# Minibinder variants against ribonuclease P protein

The target is the protein component of bacterial ribonuclease P.

Target sequence: MKKAYRVKSDKDFQAIFTEGRSVANRKFVVYSLEKDQSHYRVGLSVGKRLGNAVVRNAIKRKLRHVLMELGPYLGTQDFVVIARKGVEELDYSTMKKNLVHVLKLAKLYQEGSIREKEI

Starting binder sequence: NPEDFDFEKALSVLKTLGEEVSDFALDMYDLFKEEAEKLSTAEKARLFEAVLRDIYRFNGLGQ

Co-folded model of the target and the binder:
């Protein structure tokens, strides 16, 4: 995932958590914050309860691949995806389903209007 | 007062909520513990309030 699409600074993470909106499903919590910008930025939070550093990095890689696939459907907000306990057990397709679901709840995902996909 | 925020007491409160209330509260304890360390005392207090707010909101969804 390109560096420009990542929330990088602690200040930006903190603003999303404290000023933003939040939604959750069984696998994810998503915090989001409106920004004056041309594309989304995403941050990931994968806690130590989900595994050791190798396991956590594998979860993050899989999440980034899913989010890159979903990119054409995402708006221009900053958001953080927080993995809940149980995410470490998910395969790619199940992770994608749960992520699409929570992103729709967060109003970050444009469903049905596949302008970029109709071709 | 944000300057009087007791970080260790806040961690203890969230840990207890996580152990006694719900898995969601455990997830929020992990978030707070990982993200708060780099913050000023006032910023820690604001994050704690956001985390507590969400434990309250989302327990209703998990119950």
């Amino acid at each position: 995932m390109k560096k420009a699409y990542r929330v990088k600074s602690d200040k930006d993470f903190q603003a999303i958590f404290t000023e933003g909106r939040s939604v959750a499903n069984r696998k994810f919590v998503v915090y989001s914050l409106e920004k004056d910008q041309s594309h989304y930025r995403v941050g990931l939070s994968v806690g130590k309860r989900l595994g050791n550093a190798v396991v956590r990095n594998a979860i993050k890689r899989k999440l980034r691949h899913v989010l890159m696939e979903l990119g054409p459907y995402l708006g221009t907000q900053d958001f953080v995806v927080i993995a809940r306990k149980g995410v470490e057990e998910l395969d790619y397709s199940t992770m994608k389903k749960n992520l699409v679901h929570v992103l729709k709840l967060a109003k970050l995902y444009q469903e049905g209007s596949i302008r970029e996909k109709e071709i | 007062n944000p300057e009087d925020f007791d970080f260790e007491k806040a961690l203890s409160v969230l840990k207890t909520l996580g152990e006694e209330v719900s898995d969601f509260a455990l997830d929020m304890y992990d978030l707070f513990k990982e993200e708060a360390e780099k913050l000023s005392t006032a910023e820690k207090a604001r994050l704690f309030e956001a985390v507590l707010r969400d434990i309250y909101r989302f327990n209703g969804l998990g119950q």

Nothing here has been assayed: all structures and effects on binding are model predictions.

## 1. Position 27

D to L at position 27: predicted binding holds about steady versus the parent sequence, the best design so far. In binder helix 2, D27 forms salt bridges with target R49 and R84 and hydrogen-bonds to the K85 backbone. Leucine keeps no steady contact, but the binder adopts a different pose, so the tie does not show that the aspartate is dispensable. The parent stays.

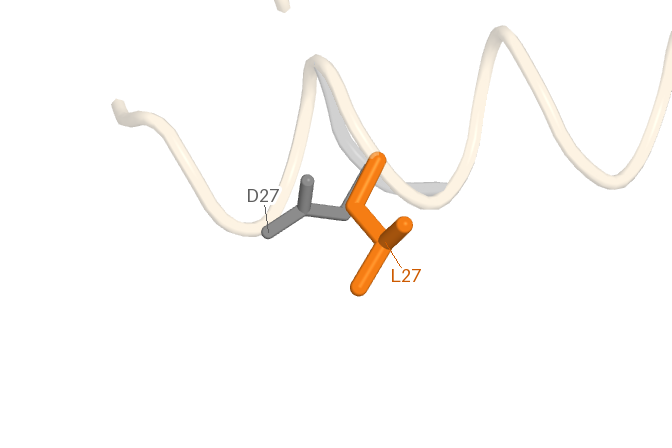
D to L at position 27, with the old binder overlaid on the new pose, the old side chain gray and the new one orange; no target residue (otherwise blue) is close enough to draw. Here and below, any dashes link polar atoms that lie close in one sampled model; the text follows the consensus of the predictions, so the two can differ.

## 2. Positions 24 and 38

Swapping in F to W at position 24 and K to Q at position 38 is expected to leave a far weaker binder. In the parent, helix 2 residue F24 packs against target V29 and R84, and loop residue K38 pairs with target D10. The variant cannot be placed reliably and is dropped. Extra bulk or lost charge could be responsible.

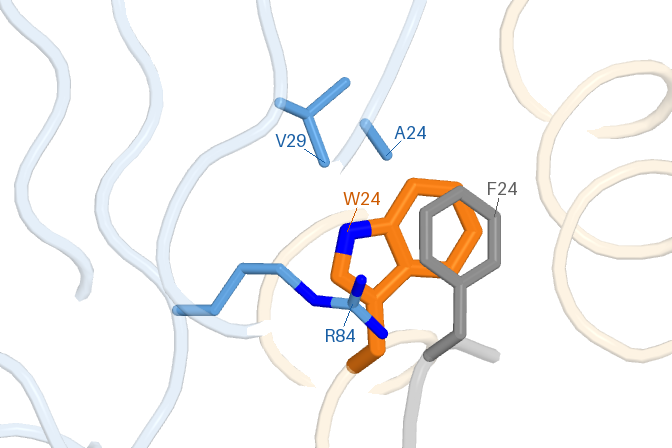
F to W at position 24, with target A24, V29 and R84.

## 3. Position 38

For predicted binding, K to P at position 38 is roughly neutral. The salt bridge to target D10 disappears, while the backbone of binder L26 gains a hydrogen bond to target R49. The lysine appears replaceable, which casts suspicion on W24 in variant 2 without proving it responsible. The parent is retained.

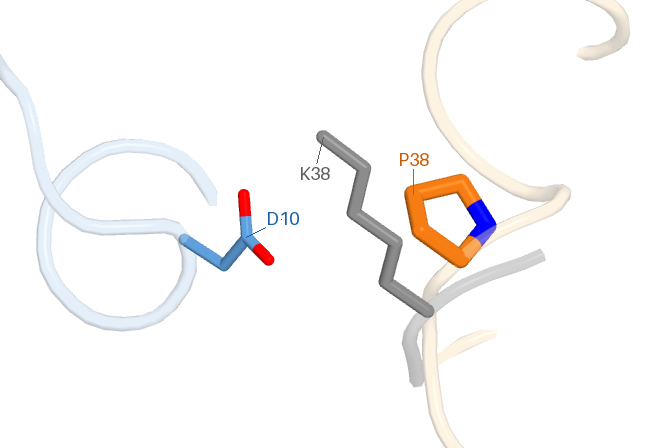
K to P at position 38, with target D10.

## 4. Position 57

Our calculations indicate that R to S at position 57 disfavors complex formation. From binder helix 3, R57 hydrogen-bonds to target S22, including its backbone. Serine may be too short for this site, although the variant gives no dependable pose in which to check. R57 stays.

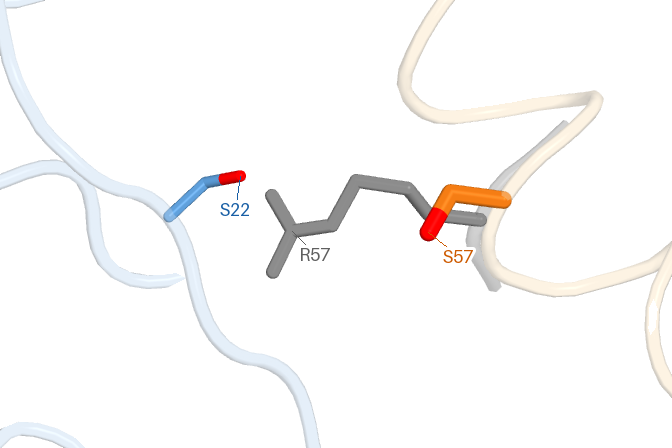
R to S at position 57, with target S22.

## 5. Positions 35 and 57

Predicted consequence of E to K at position 35 with R to E at position 57: weakened binding. In the parent, E35 of helix 2 rests against target F17 and R57 bonds to target S22. Both charges are reversed together and the pose is uncertain, so neither substitution can be singled out. Both are discarded.

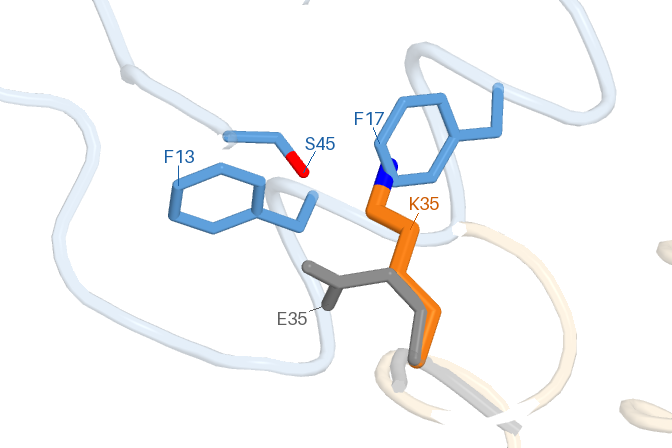
E to K at position 35, with the variant overlaid on the earlier pose and target F13, F17 and S45 drawn.

## 6. Position 23

D to E at position 23: computed binding is essentially level with the parent sequence. D23, in binder helix 2, only grazes target R49 and R84. The longer glutamate forms a salt bridge with R49, but may add little because binder D27 and D30 already pair with that arginine. It is not adopted.

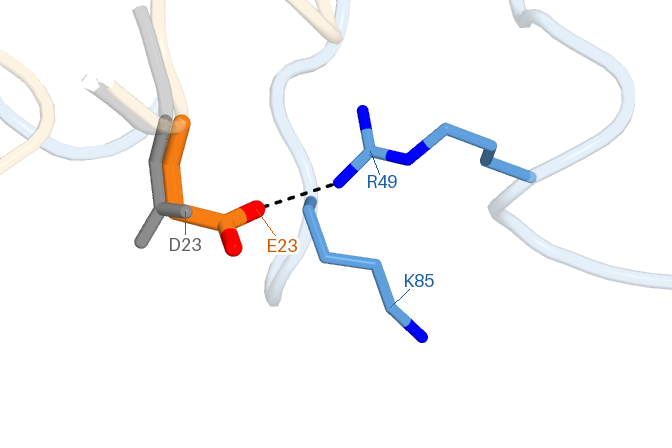
D to E at position 23, with target R49 and K85.

## 7. Position 35

Swapping in E to R at position 35 is predicted to give a stronger binder. Arginine keeps the contact with target F17, adds packing on F13 and forms a salt bridge with D10. Its long stem and charged tip plausibly suit aromatic rings bordered by an acid.

Binder D30 also gains packing on target G47, and E34 a hydrogen bond to S45, while binder K38 and E43 lose packing on D10 and Q14, respectively. This variant becomes the parent sequence.

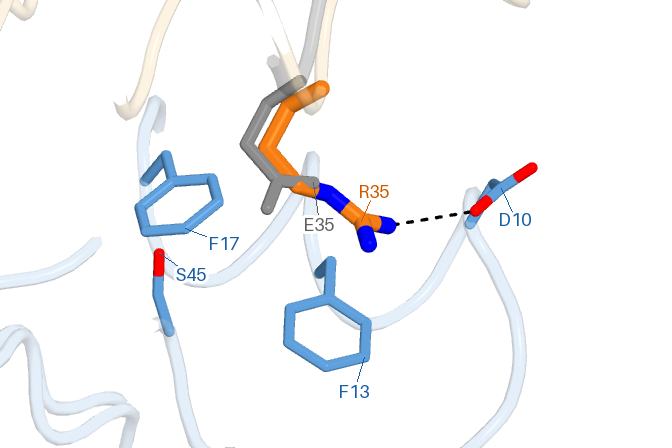
E to R at position 35, with target D10, F13, F17 and S45.

## 8. Position 50

For modelled binding, A to V at position 50 is strongly beneficial. Alanine in binder helix 3 scarcely reaches target F17, T18 and Y31, whereas valine packs against all three. Its two extra methyl groups probably fill a largely hydrophobic gap. Binder M28 shifts from target V29 to Y31, and the bond from binder E34 to S45 lapses. V50 is carried forward.

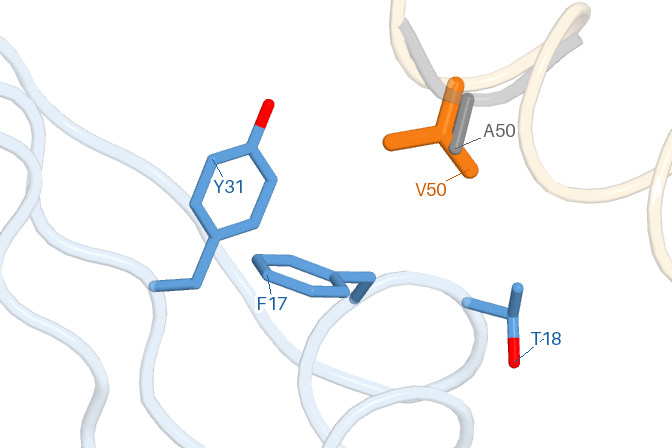
A to V at position 50, with target F17, T18 and Y31.

## 9. Positions 33 and 55

Our calculations indicate that K to E at position 33, together with I to V at position 55, favors complex formation. Position 33, in helix 2, goes from no steady contact to brushing target K48. Position 55, in helix 3, has no lasting contact before or after. Binder F24 gains target A24, M28 returns from Y31 to V29, and E34 recovers its bond to S45.

An acid may suit the neighborhood of K48 better than a lysine, but neither substitution is tested alone. Both join the parent sequence.

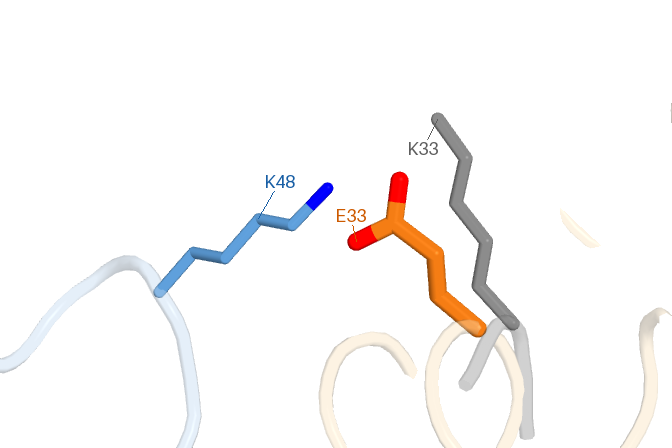
K to E at position 33, with target K48.

## 10. Positions 30 and 47

Expected consequence of D to G at position 30 with L to A at position 47: greatly weakened binding. Glycine gives up the packing on target G47 and R49 and the R49 salt bridge, and may also loosen helix 2. In helix 3, alanine loses leucine's contact with target F17 and only skims Q14 and T18. Either loss could matter, and the pair is rejected.

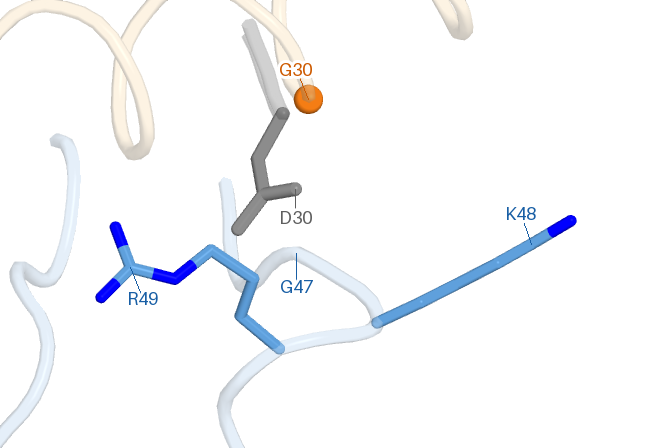
D to G at position 30, with target G47, K48 and R49.

## 11. Position 27

D to N at position 27: predicted binding deteriorates versus the parent sequence. The neutral amide loses the salt bridges to target R49 and R84, instead touching I82 and bonding to the A83 backbone. Binder D23 takes over contacts with R84 and K85, but F24 and M28 lose some packing.

Charge probably matters in this pose; the uncharged leucine of variant 1 breaks even in a different one. D27 stays.

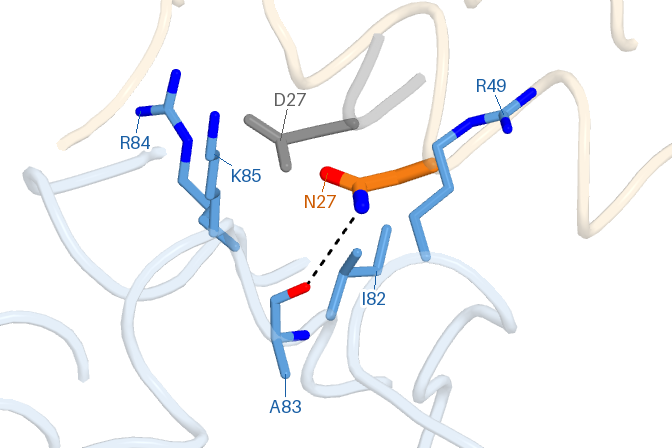
D to N at position 27, with target R49, I82, A83, R84 and K85.

## 12. Position 47

Swapping in L to Y at position 47 is expected to leave a much weaker binder. Tyrosine still packs on target F17, yet binder F24 loses target A24 and R84, and binder M28 trades V29 for I82. The larger ring may force the helices to sit differently, with new polar contacts from binder D23 and D30 failing to compensate. Leucine is kept.

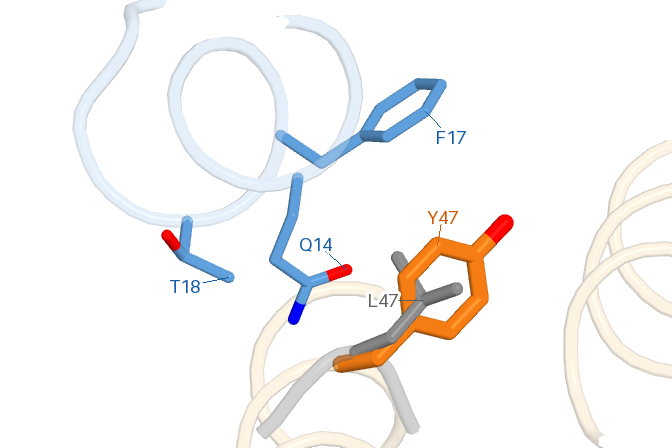
L to Y at position 47, with target Q14, F17 and T18.

## 13. Position 30

For computed binding, D to E at position 30 is detrimental. Glutamate packs along target G47, K48 and R49 and bonds to the backbone of the last two, but loses the R49 salt bridge. Although binder D23 now pairs with R49, binder D27 loses its bridge to R84. Aspartate's shorter reach seems to position the charge better, and it is retained.

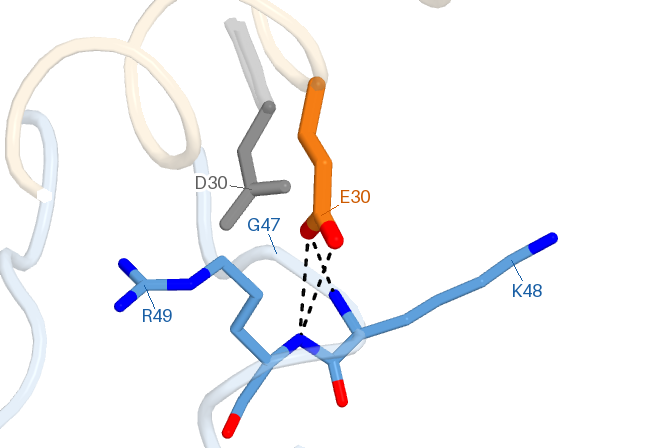
D to E at position 30, with target G47, K48 and R49.

## 14. Position 57

Our calculations indicate that R to Q at position 57 is about neutral toward complex formation. Glutamine makes only glancing contact with target S22, and binder L26 loses its packing on target R49. The hydrogen bonds to S22 thus appear dispensable, so their loss alone does not explain the serine result in variant 4. The parent stays.

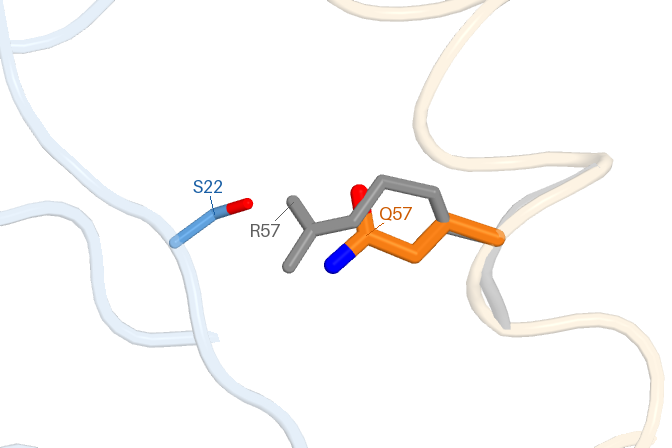
R to Q at position 57, with target S22.

## 15. Position 57

Predicted consequence of R to K at position 57: preserved binding. Lysine reproduces arginine's hydrogen bonds to target S22. Binder D54 gains packing on target Y31, while L26 loses R49. With R, Q and K comparable, a fairly long, non-acidic polar side chain may be enough here. R57 remains.

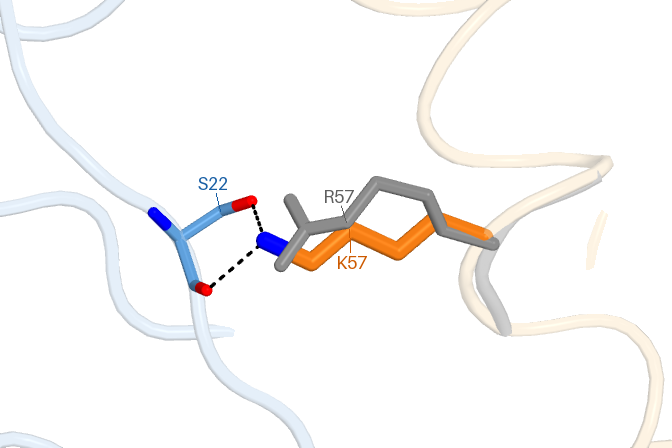
R to K at position 57, with target S22.

## 16. Position 26

L to R at position 26: modelled binding falls relative to the parent sequence. Both residues pack from helix 2 against target R49, but arginine brings a like charge close to it, and binder D30 loses its R49 salt bridge. Repulsion is the likely cause, and L26 is kept.

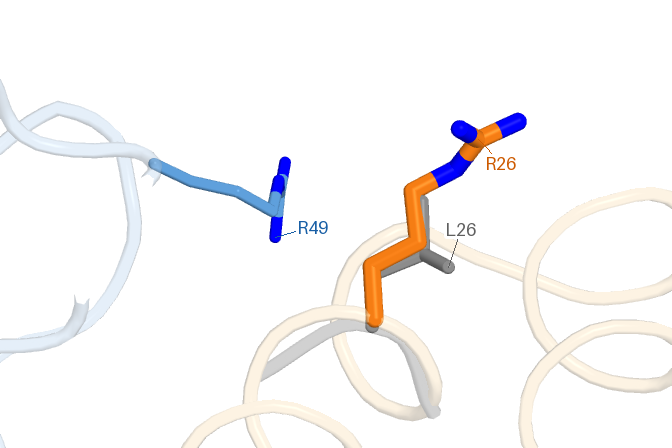
L to R at position 26, with target R49.

## 17. Position 43

Swapping in E to D at position 43 is predicted to leave an about equally good binder. This helix 3 residue loses its side-chain hydrogen bond to target Q14 but keeps the packing and backbone bond, which may suffice. The backbone of binder L61 gains a bond to target R26. The parent is unchanged.

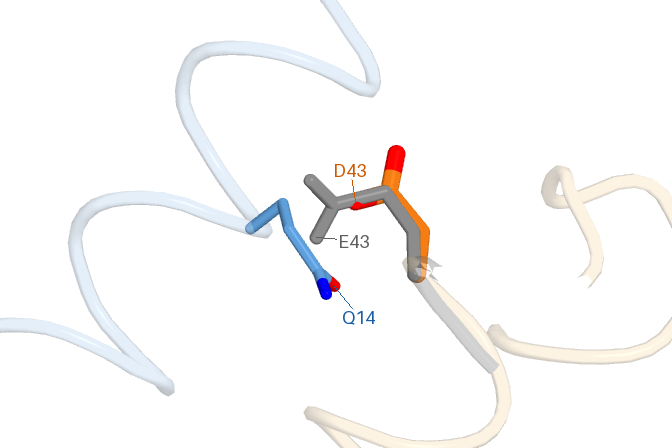
E to D at position 43, with target Q14.

## What the target wants from a binder

The best design is variant 9, which carries E33, R35, V50 and V55. It has a confidently modelled interface and is predicted to bind far better than the start.

Final binder sequence: NPEDFDFEKALSVLKTLGEEVSDFALDMYDLFEERAEKLSTAEKARLFEVVLRDVYRFNGLGQ

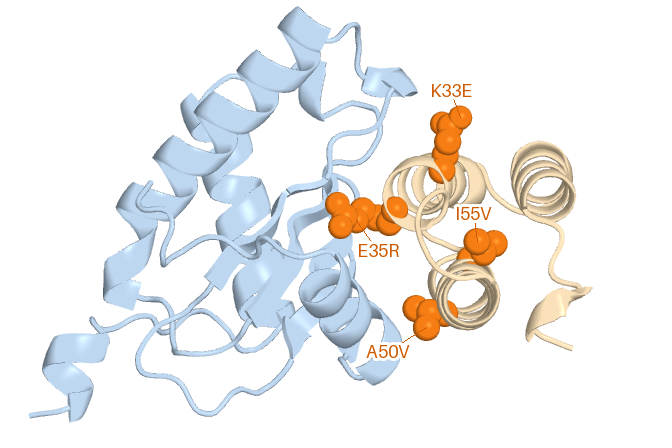
The final complex, with the target pale blue, the binder pale orange and the side chains that differ from the start as orange spheres.

The predictions favor well-fitted packing around target F17: valine at binder position 50, leucine at 47 and arginine at 35, which also reaches target D10. Binder L31 shares this patch, while F24 and M28 cover target V29. Against target R49 and R84, they favor aspartates at 27 and 30, with an uncharged leucine at 26. E33 and V55 are supported only as a pair.

Position 57 accepts R, K or Q beside target S22, and positions 23, 38 and 43 show some tolerance. The predictions argue against a positive charge at 26, asparagine at 27, glutamate at 30, tyrosine at 47 and serine at 57. Tryptophan at 24 is suspect, though never tested alone.